Biochemist: A methionine sits on a loop of this target, just before a strand, with several binder side chains gathered around it. The protein is a HicB-family antitoxin from Bacteroidota, and the binder is a nanobody, numbered sequentially along its chain.

Target: METLRYKGFVGSIEAELKDNTLYGKVLGLDAKTMITYEGSTLSELKKDFQNGVDDYIAHCKEHNIPLHKSYSGNFNIRIPSDLHAKIAATAQSAGLSLNAFIKDTLSKAVM

Starting nanobody: QVQLVESGGGLVQPGRSLRLSCAASGYTITFVGMAWYRQAPGKQRELVASISRGGSPNYADSVKGRFTISRDNGKNTVYLQMNSLKPEDTAVYYCNVAGSDYWGQGTQVTVSS

Here is the predicted structure of the unmutated complex.
């Protein structure tokens, strides 16, 4: 699934074929926050997405609202025990802590 | 959950005015585009007016110069000022968060002698 990315925000890309318009919304926000954008071309859509993110950032700064308040950076996952052993061994052979190895791997997957 | 509630519809004579309101709850409208659609009996729903996050309006040709869309983000509300109403403006008017499937229940506008 193709996404837009800007300043750490990720947004969807959708098409309304009846009107030949593109639209989307910023993903991963809390349930009470929605940011939408639209455009007639991908270039216009990207620009509107960036403007919406910039407006939200400015609003949060003005009202002392933390950005990404729904995400602490800490979370739990469940994985098979054999996968856990494999990533622990891989991290050790690379000279990394398990957390550092996972963080690096996830960073590459979402770039 | 997002709720959109339209109000301000009614029965009016041709040439008169109405102001529709769309009050949003569950989300702030500050960061979204908003739109008004209408649906007359036996016809497909059609866009009447839209307003961007920044307040830039757009209108269907049939209503340009007569209708004005506006937003008050502080009241979480979008308005449609409808002037010089004609019988062909008779329809149920719906509010929508642009680019989404969030719709209000509609408010009836009837323009007739």
């Amino acid at each position: 699934m193709e996404t837009l990315r800007y300043k750490g925000f990720v947004g969807s890309i959708e098409a309304e074929l009846k009107d030949n318009t593109l639209y989307g919304k910023v993903l991963g926000l809390d349930a009470k926050t929605m940011i939408t954008y639209e455009g007639s071309t991908l270039s216009e859509l990207k620009k509107d997405f960036q403007n919406g993110v910039d407006d939200y950032i400015a609003h949060c700064k003005e009202h002392n609202i933390p950005l990404h308040k729904s995400y602490s950076g800490n979370f739990n996952i469940r994985i098979p025990s054999d996968l856990h052993a494999k990533i622990a061994a891989t991290a050790q052979s690379a000279g990394l802590s398990l957390n550092a190895f996972i963080k690096d791997t996830l960073s590459k997957a979402v770039m | 959950q997002v709720q959109l509630v339209e109000s301000g519809g009614g029965l009016v004579q041709p040439g008169r005015s109405l102001r529709l309101s769309c009050a949003a709850s569950g989300y702030t409208i500050t960061f979204v585009g908003m739109a008004w659609y209408r649906q007359a009996p036996g016809k497909q729903r059609e866009l009447v007016a839209s307003i961007s996050r920044g307040g830039s309006p757009n209108y269907a040709d049939s209503v340009k110069g007569r209708f004005t869309i506006s937003r008050d983000n502080g009241k979480n509300t979008v308005y449609l000022q409808m002037n010089s109403l004609k019988p062909e403006d008779t329809a149920v008017y719906y509010c929508n968060v642009a680019g989404s499937d969030y719709w209000g229940q509609g408010t009836q506008v009837t323009v007739s002698s």

Structural biologist: That methionine is the target's M34. Every structure and binding effect we discuss is computed, not measured. Each step is compared with the parent, the best design so far.

Biochemist: Take V32G/Y102R. The binder's V32, in CDR1, lies against target M34 and T36, and its Y102, in CDR3, also meets M34. Does this variant bind less well than the parent?

Structural biologist: Yes, less well by prediction, and with no reliable pose. Glycine removes a side chain and arginine brings charge beside the methionine, so either could spoil the nonpolar packing.

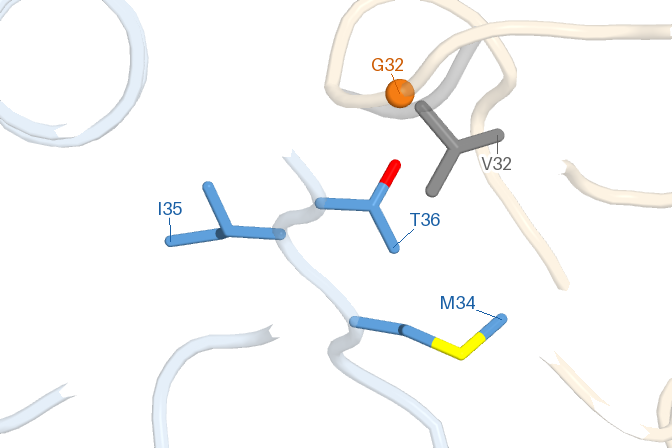
V32G near target M34, I35 and T36, with the old side chain gray, the new one orange and target residues blue. The close-ups each come from a single predicted structure, whose polar contacts are dashed; some don't hold up in repeat predictions, and the text doesn't count them.

Biochemist: In CDR1, Y27 contacts target K32, T33 and M34. F31 rests against target I35, D55, Y56 and H59, and makes a backbone-to-backbone hydrogen bond with T36. Does Y27V/F31L impair binding?

Structural biologist: No, predicted binding is left intact, and the parent stays. Leucine keeps the phenylalanine's contacts, while valine only grazes M34. The tyrosine's wider reach seems dispensable in this pairing.

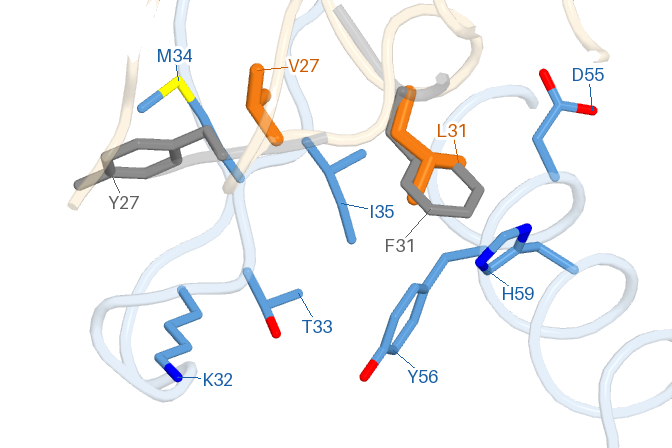
Y27V/F31L with target K32, M34, I35, Y56 and H59.

Biochemist: I only have budget for variants that improve binding. Does F31M qualify, replacing that ring between the target's I35 and its helix?

Structural biologist: It doesn't; predicted binding goes down, and the placement becomes uncertain. Methionine is hydrophobic too, so shape probably matters: a flexible, unbranched chain may fill the space poorly.

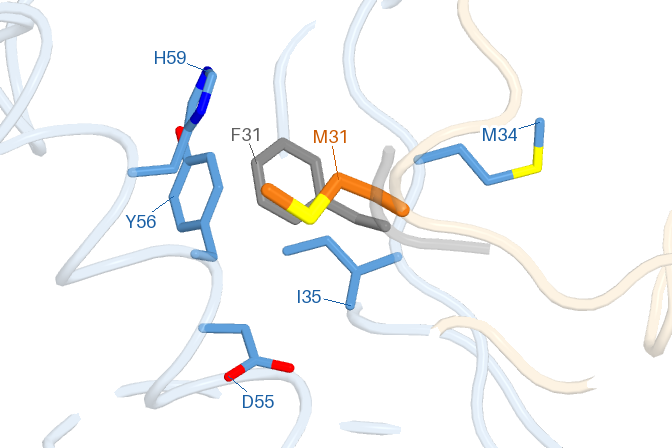
F31M with target I35, D55, Y56 and H59.

Biochemist: R53, in CDR2, forms a salt bridge with target D48, hydrogen-bonds to the backbone of T36 and D48, and lies over target G52. Can I order F31M/R53K without worrying about losing binding?

Structural biologist: No, binding is expected to drop sharply, with no dependable pose. The loss exceeds that of F31M alone, which implicates R53K. Lysine keeps the charge but presumably can't reproduce the hydrogen bonds of arginine's broad guanidinium group.

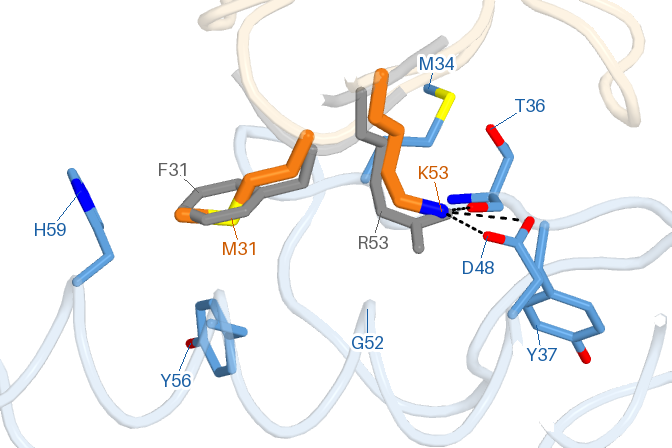
F31M/R53K with target T36, D48, G52, Y56 and H59.

Biochemist: The binder's G33 hydrogen-bonds through its backbone to target T36. If we swap in G33A, does it hold on any differently?

Structural biologist: Not really; the prediction is about the same, so the parent stands. Alanine retains the bond, which needs no side chain, and its methyl apparently fits here.

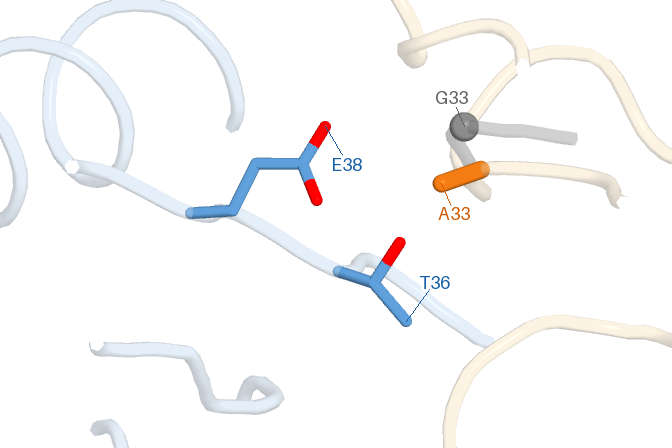
G33A with target T36 and E38.

Biochemist: G26, in CDR1, just brushes target K32. True or false: G26Y makes a weaker binder.

Structural biologist: False; computed binding barely shifts, and we keep glycine. The tyrosine also only skims K32, suggesting that this position is too peripheral for a ring to help.

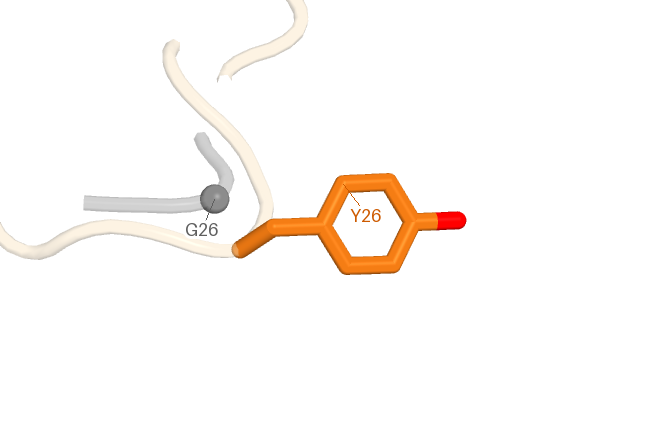
G26Y, with no target residue close enough to be drawn.

Biochemist: Binder V32 touches target M34 and T36, and V97, in CDR3, touches M34. Does V32L/V97A bind less well than the parent?

Structural biologist: Yes, it is predicted to be weaker, and no trustworthy pose emerges. Leucine might crowd the methionine, or alanine might leave a gap beside it; the pair doesn't tell us which.

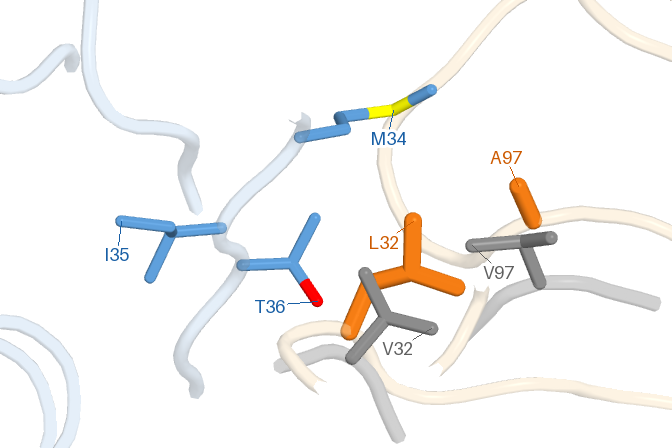
V32L/V97A with target M34, I35 and T36.

Biochemist: S100, in CDR3, has no consistent contact with the target. Does S100Q impair binding?

Structural biologist: No, it greatly improves predicted binding and becomes the parent. Glutamine lies against K25 and T36, both on target strands. Its extra length probably reaches a surface that serine can't, and its neutral amide suits those polar neighbors.

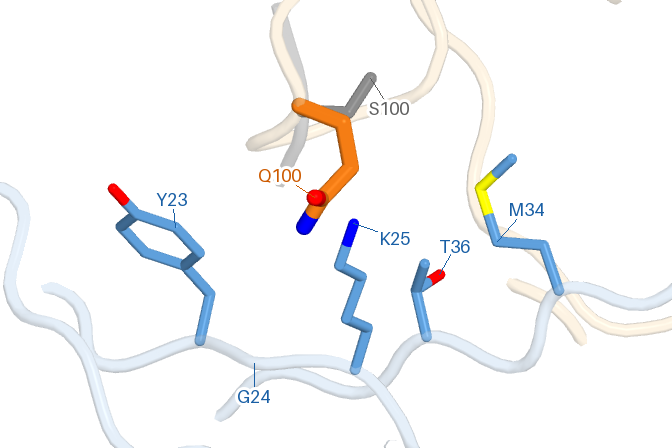
S100Q with target Y23, K25, M34 and T36.

Biochemist: In this parent, binder F31 sits against target I35, Y56 and H59, still bonded to the T36 backbone. Does F31Y earn a place in my budget?

Structural biologist: It doesn't; modelled binding falls. Tyrosine keeps those contacts and even adds a hydrogen bond to H59, so the contacts don't explain the loss. Perhaps taking water away from the hydroxyl costs more than the bond repays.

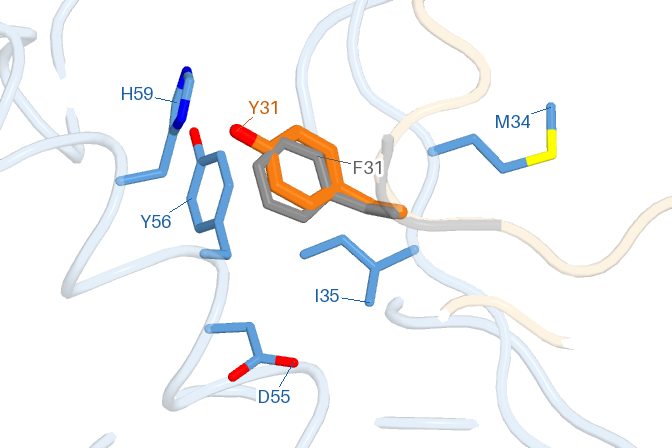
F31Y with target I35, D55, Y56 and H59.

Biochemist: The binder's S52, in CDR2, grazes target E38, and Q100 meets K25 and T36. Can I safely order S52G/Q100E?

Structural biologist: No, a large drop is predicted. Glutamate gains a salt bridge to K25 but loses T36, while glycine still grazes E38. An exposed salt bridge may be poor compensation for that packing, though glycine could also loosen CDR2.

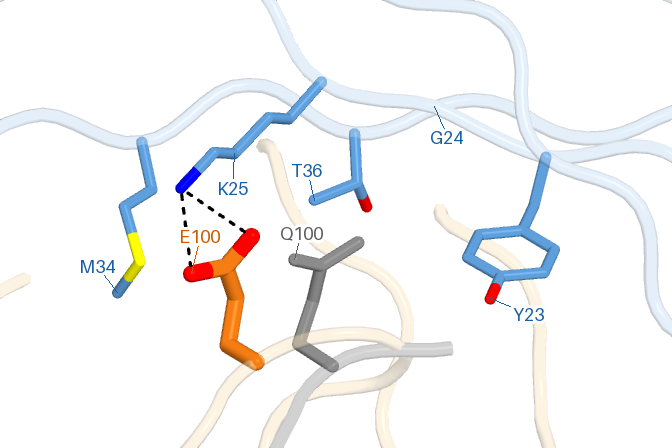
Q100E with target Y23, K25, M34 and T36.

Biochemist: Binder Y27 now only skims target K32 and M34, while V32 lies against M34 and T36. With Y27N/V32T, does the hold change?

Structural biologist: Yes, it is predicted to hold on better, and this is the new parent. Asparagine contacts target K32 and hydrogen-bonds to the backbone of A31 and K32. Threonine keeps valine's contacts and branched shape, adding a hydroxyl that may suit the partly polar strand. Either could supply the gain.

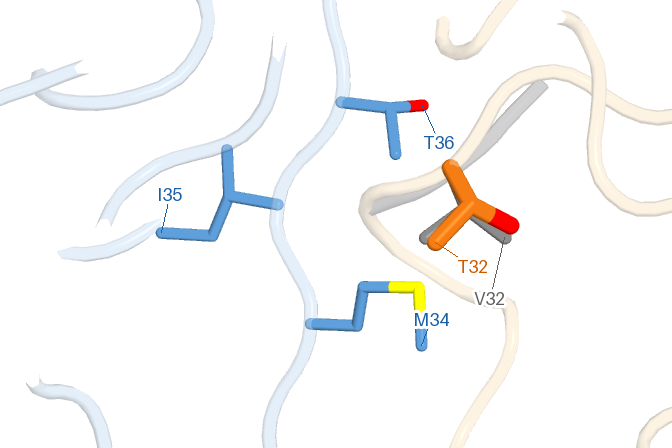
V32T with target M34, I35 and T36.

Biochemist: So N27 bonds to that target loop, and binder S52 is still just brushing E38. True or false: N27Y/S52K weakens binding.

Structural biologist: False, it is computed to bind more strongly, and both substitutions carry forward. The restored tyrosine gives up the hydrogen bonds but rests against target K32 and M34. Lysine lies along E38, where its positive charge plausibly helps, although no salt bridge appears. Their shares can't be separated.

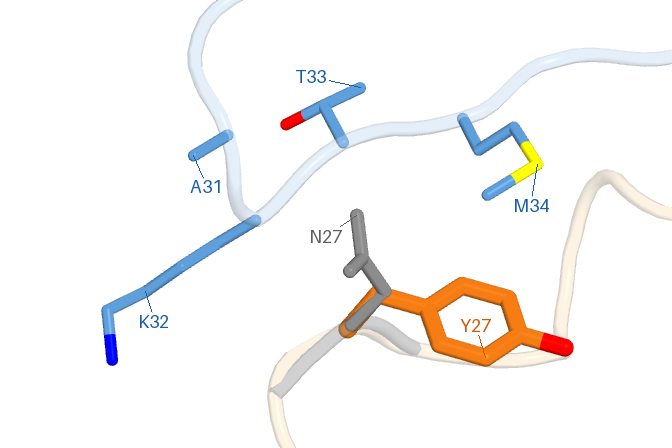
N27Y with target A31, K32, T33 and M34.

Biochemist: The binder's T32 touches target M34 and T36, and its G33 backbone bonds to T36. Does T32V/G33A bind less well than the parent?

Structural biologist: Yes, far less well in the prediction, yet the same contacts remain, so they offer no explanation. G33A was harmless earlier, which hints that threonine matters, but alanine may be less welcome in this parent or next to valine.

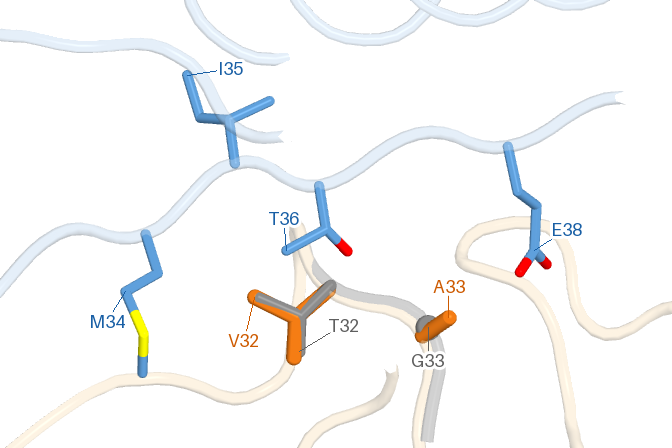
T32V/G33A with target M34, I35, T36 and E38.

Biochemist: Binder Y27 covers target K32 and M34, and F31 meets I35, Y56 and H59. Does Y27V/F31V impair binding?

Structural biologist: Yes, predicted binding is badly impaired, and the pose is unresolved. Y27V was tolerated alongside F31L, so I suspect valine at 31 is too short to span from I35 to the helix. The parent has changed since then, so that is tentative.

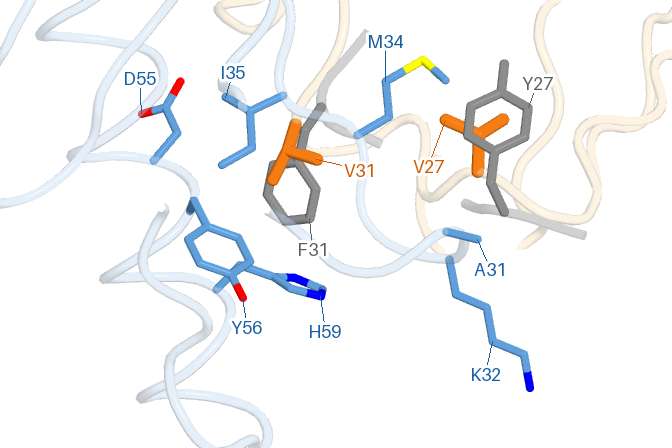
Y27V/F31V with target K32, M34, I35, Y56 and H59.

Biochemist: F31 has those same partners, and binder Y102 leans on target M34. If I pay only for improvements, does F31L/Y102F qualify?

Structural biologist: It doesn't; expected binding declines. Leucine keeps I35, Y56 and the T36 backbone bond, but exchanges H59 for D55. Phenylalanine still meets M34. Losing H59 or the tyrosine hydroxyl could be responsible, so leucine's earlier tolerance is no guarantee.

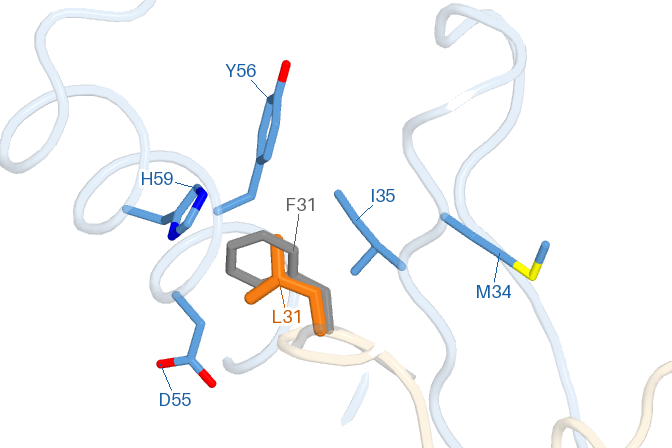
F31L with target I35, D55, Y56 and H59.

Biochemist: Can I order F31Q/T32I without worry? It replaces the binder's ring against target I35, Y56 and H59, and its threonine against M34 and T36.

Structural biologist: No, binding is predicted to fall steeply, leaving no credible pose. Glutamine puts a polar amide where a nonpolar ring sat, and isoleucine adds bulk by the strand. Both could disturb the neighboring backbone bonds.

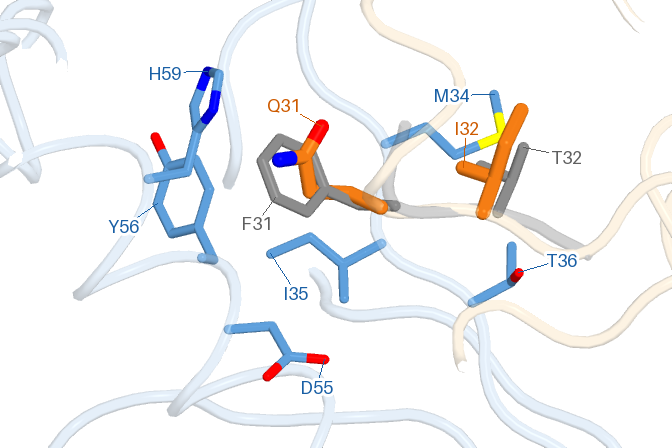
F31Q/T32I with target M34, I35, T36, Y56 and H59.

Biochemist: Binder G26 lightly touches target A31 and K32. Does G26F hold on any differently?

Structural biologist: Not really; modelled binding is much as before, and the parent is unchanged. Phenylalanine makes the same faint contacts, apparently finding as little to grip as tyrosine did.

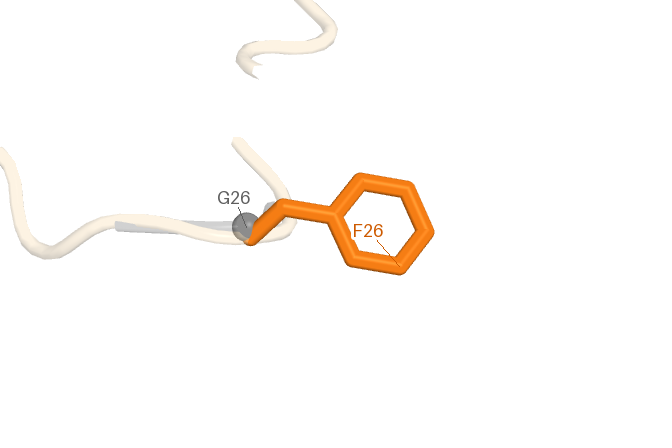
G26F, with no target residue near enough to show.

Biochemist: G99, in CDR3, grazes target Y23. True or false: G99P makes a weaker binder.

Structural biologist: True, it is predicted to be weaker, even though proline sits more fully against Y23. Its ring restricts the backbone, which might strain the loop that positions Q100.

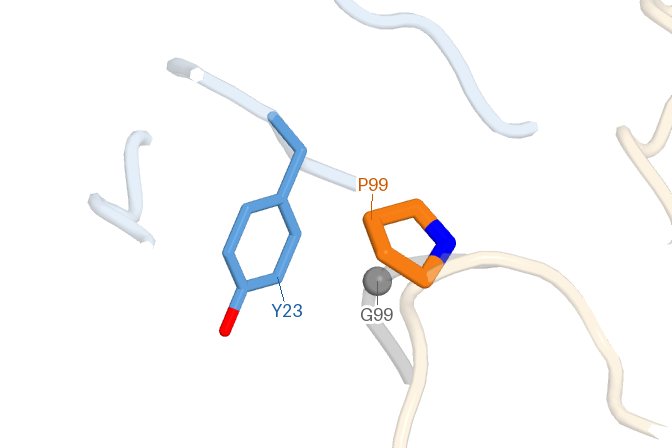
G99P with target Y23.

Biochemist: Which design comes out best overall?

Structural biologist: The parent reached with N27Y/S52K. It differs from the start by V32T/S52K/S100Q, has a confidently modelled interface, and is predicted to bind far better.

Final nanobody: QVQLVESGGGLVQPGRSLRLSCAASGYTITFTGMAWYRQAPGKQRELVASIKRGGSPNYADSVKGRFTISRDNGKNTVYLQMNSLKPEDTAVYYCNVAGQDYWGQGTQVTVSS

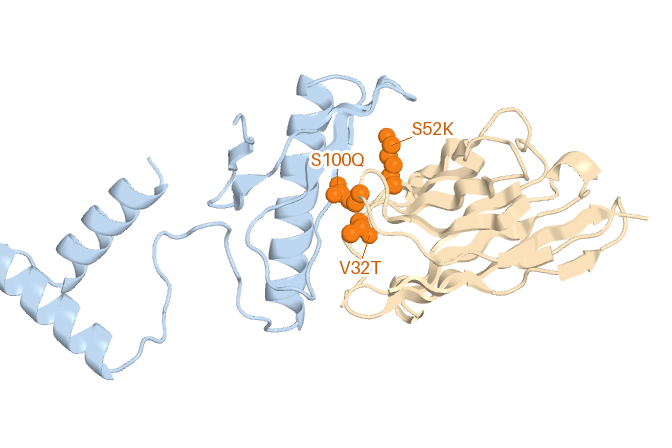
The whole final complex, with the target pale blue, the binder pale orange and side chains that differ from the start as orange spheres.

Biochemist: What does this target want from a binder?

Structural biologist: The predictions favor a CDR1 fitted closely to target M34, I35 and T36, with backbone hydrogen bonds from binder positions 31 and 33. Phenylalanine is preferred at 31, against I35, Y56 and H59. Compact threonine at 32 and tyrosines at 27 and 102 surround M34, though 27 seems more accommodating. In CDR2, they favor arginine at 53, which in the final model forms salt bridges with target D48 and D55, and probably lysine at 52 beside E38. The clearest single gain is neutral glutamine at 100, reaching target K25 and T36.

They disfavor methionine or tyrosine at binder position 31, proline at 99, and probably lysine at 53. Resizing 32, putting valine or glutamine at 31, and placing glutamate at 100 also look risky, though only paired substitutions support that. Aromatic rings at 26 bring no predicted gain, and an added hydrogen bond or salt bridge doesn't by itself promise one.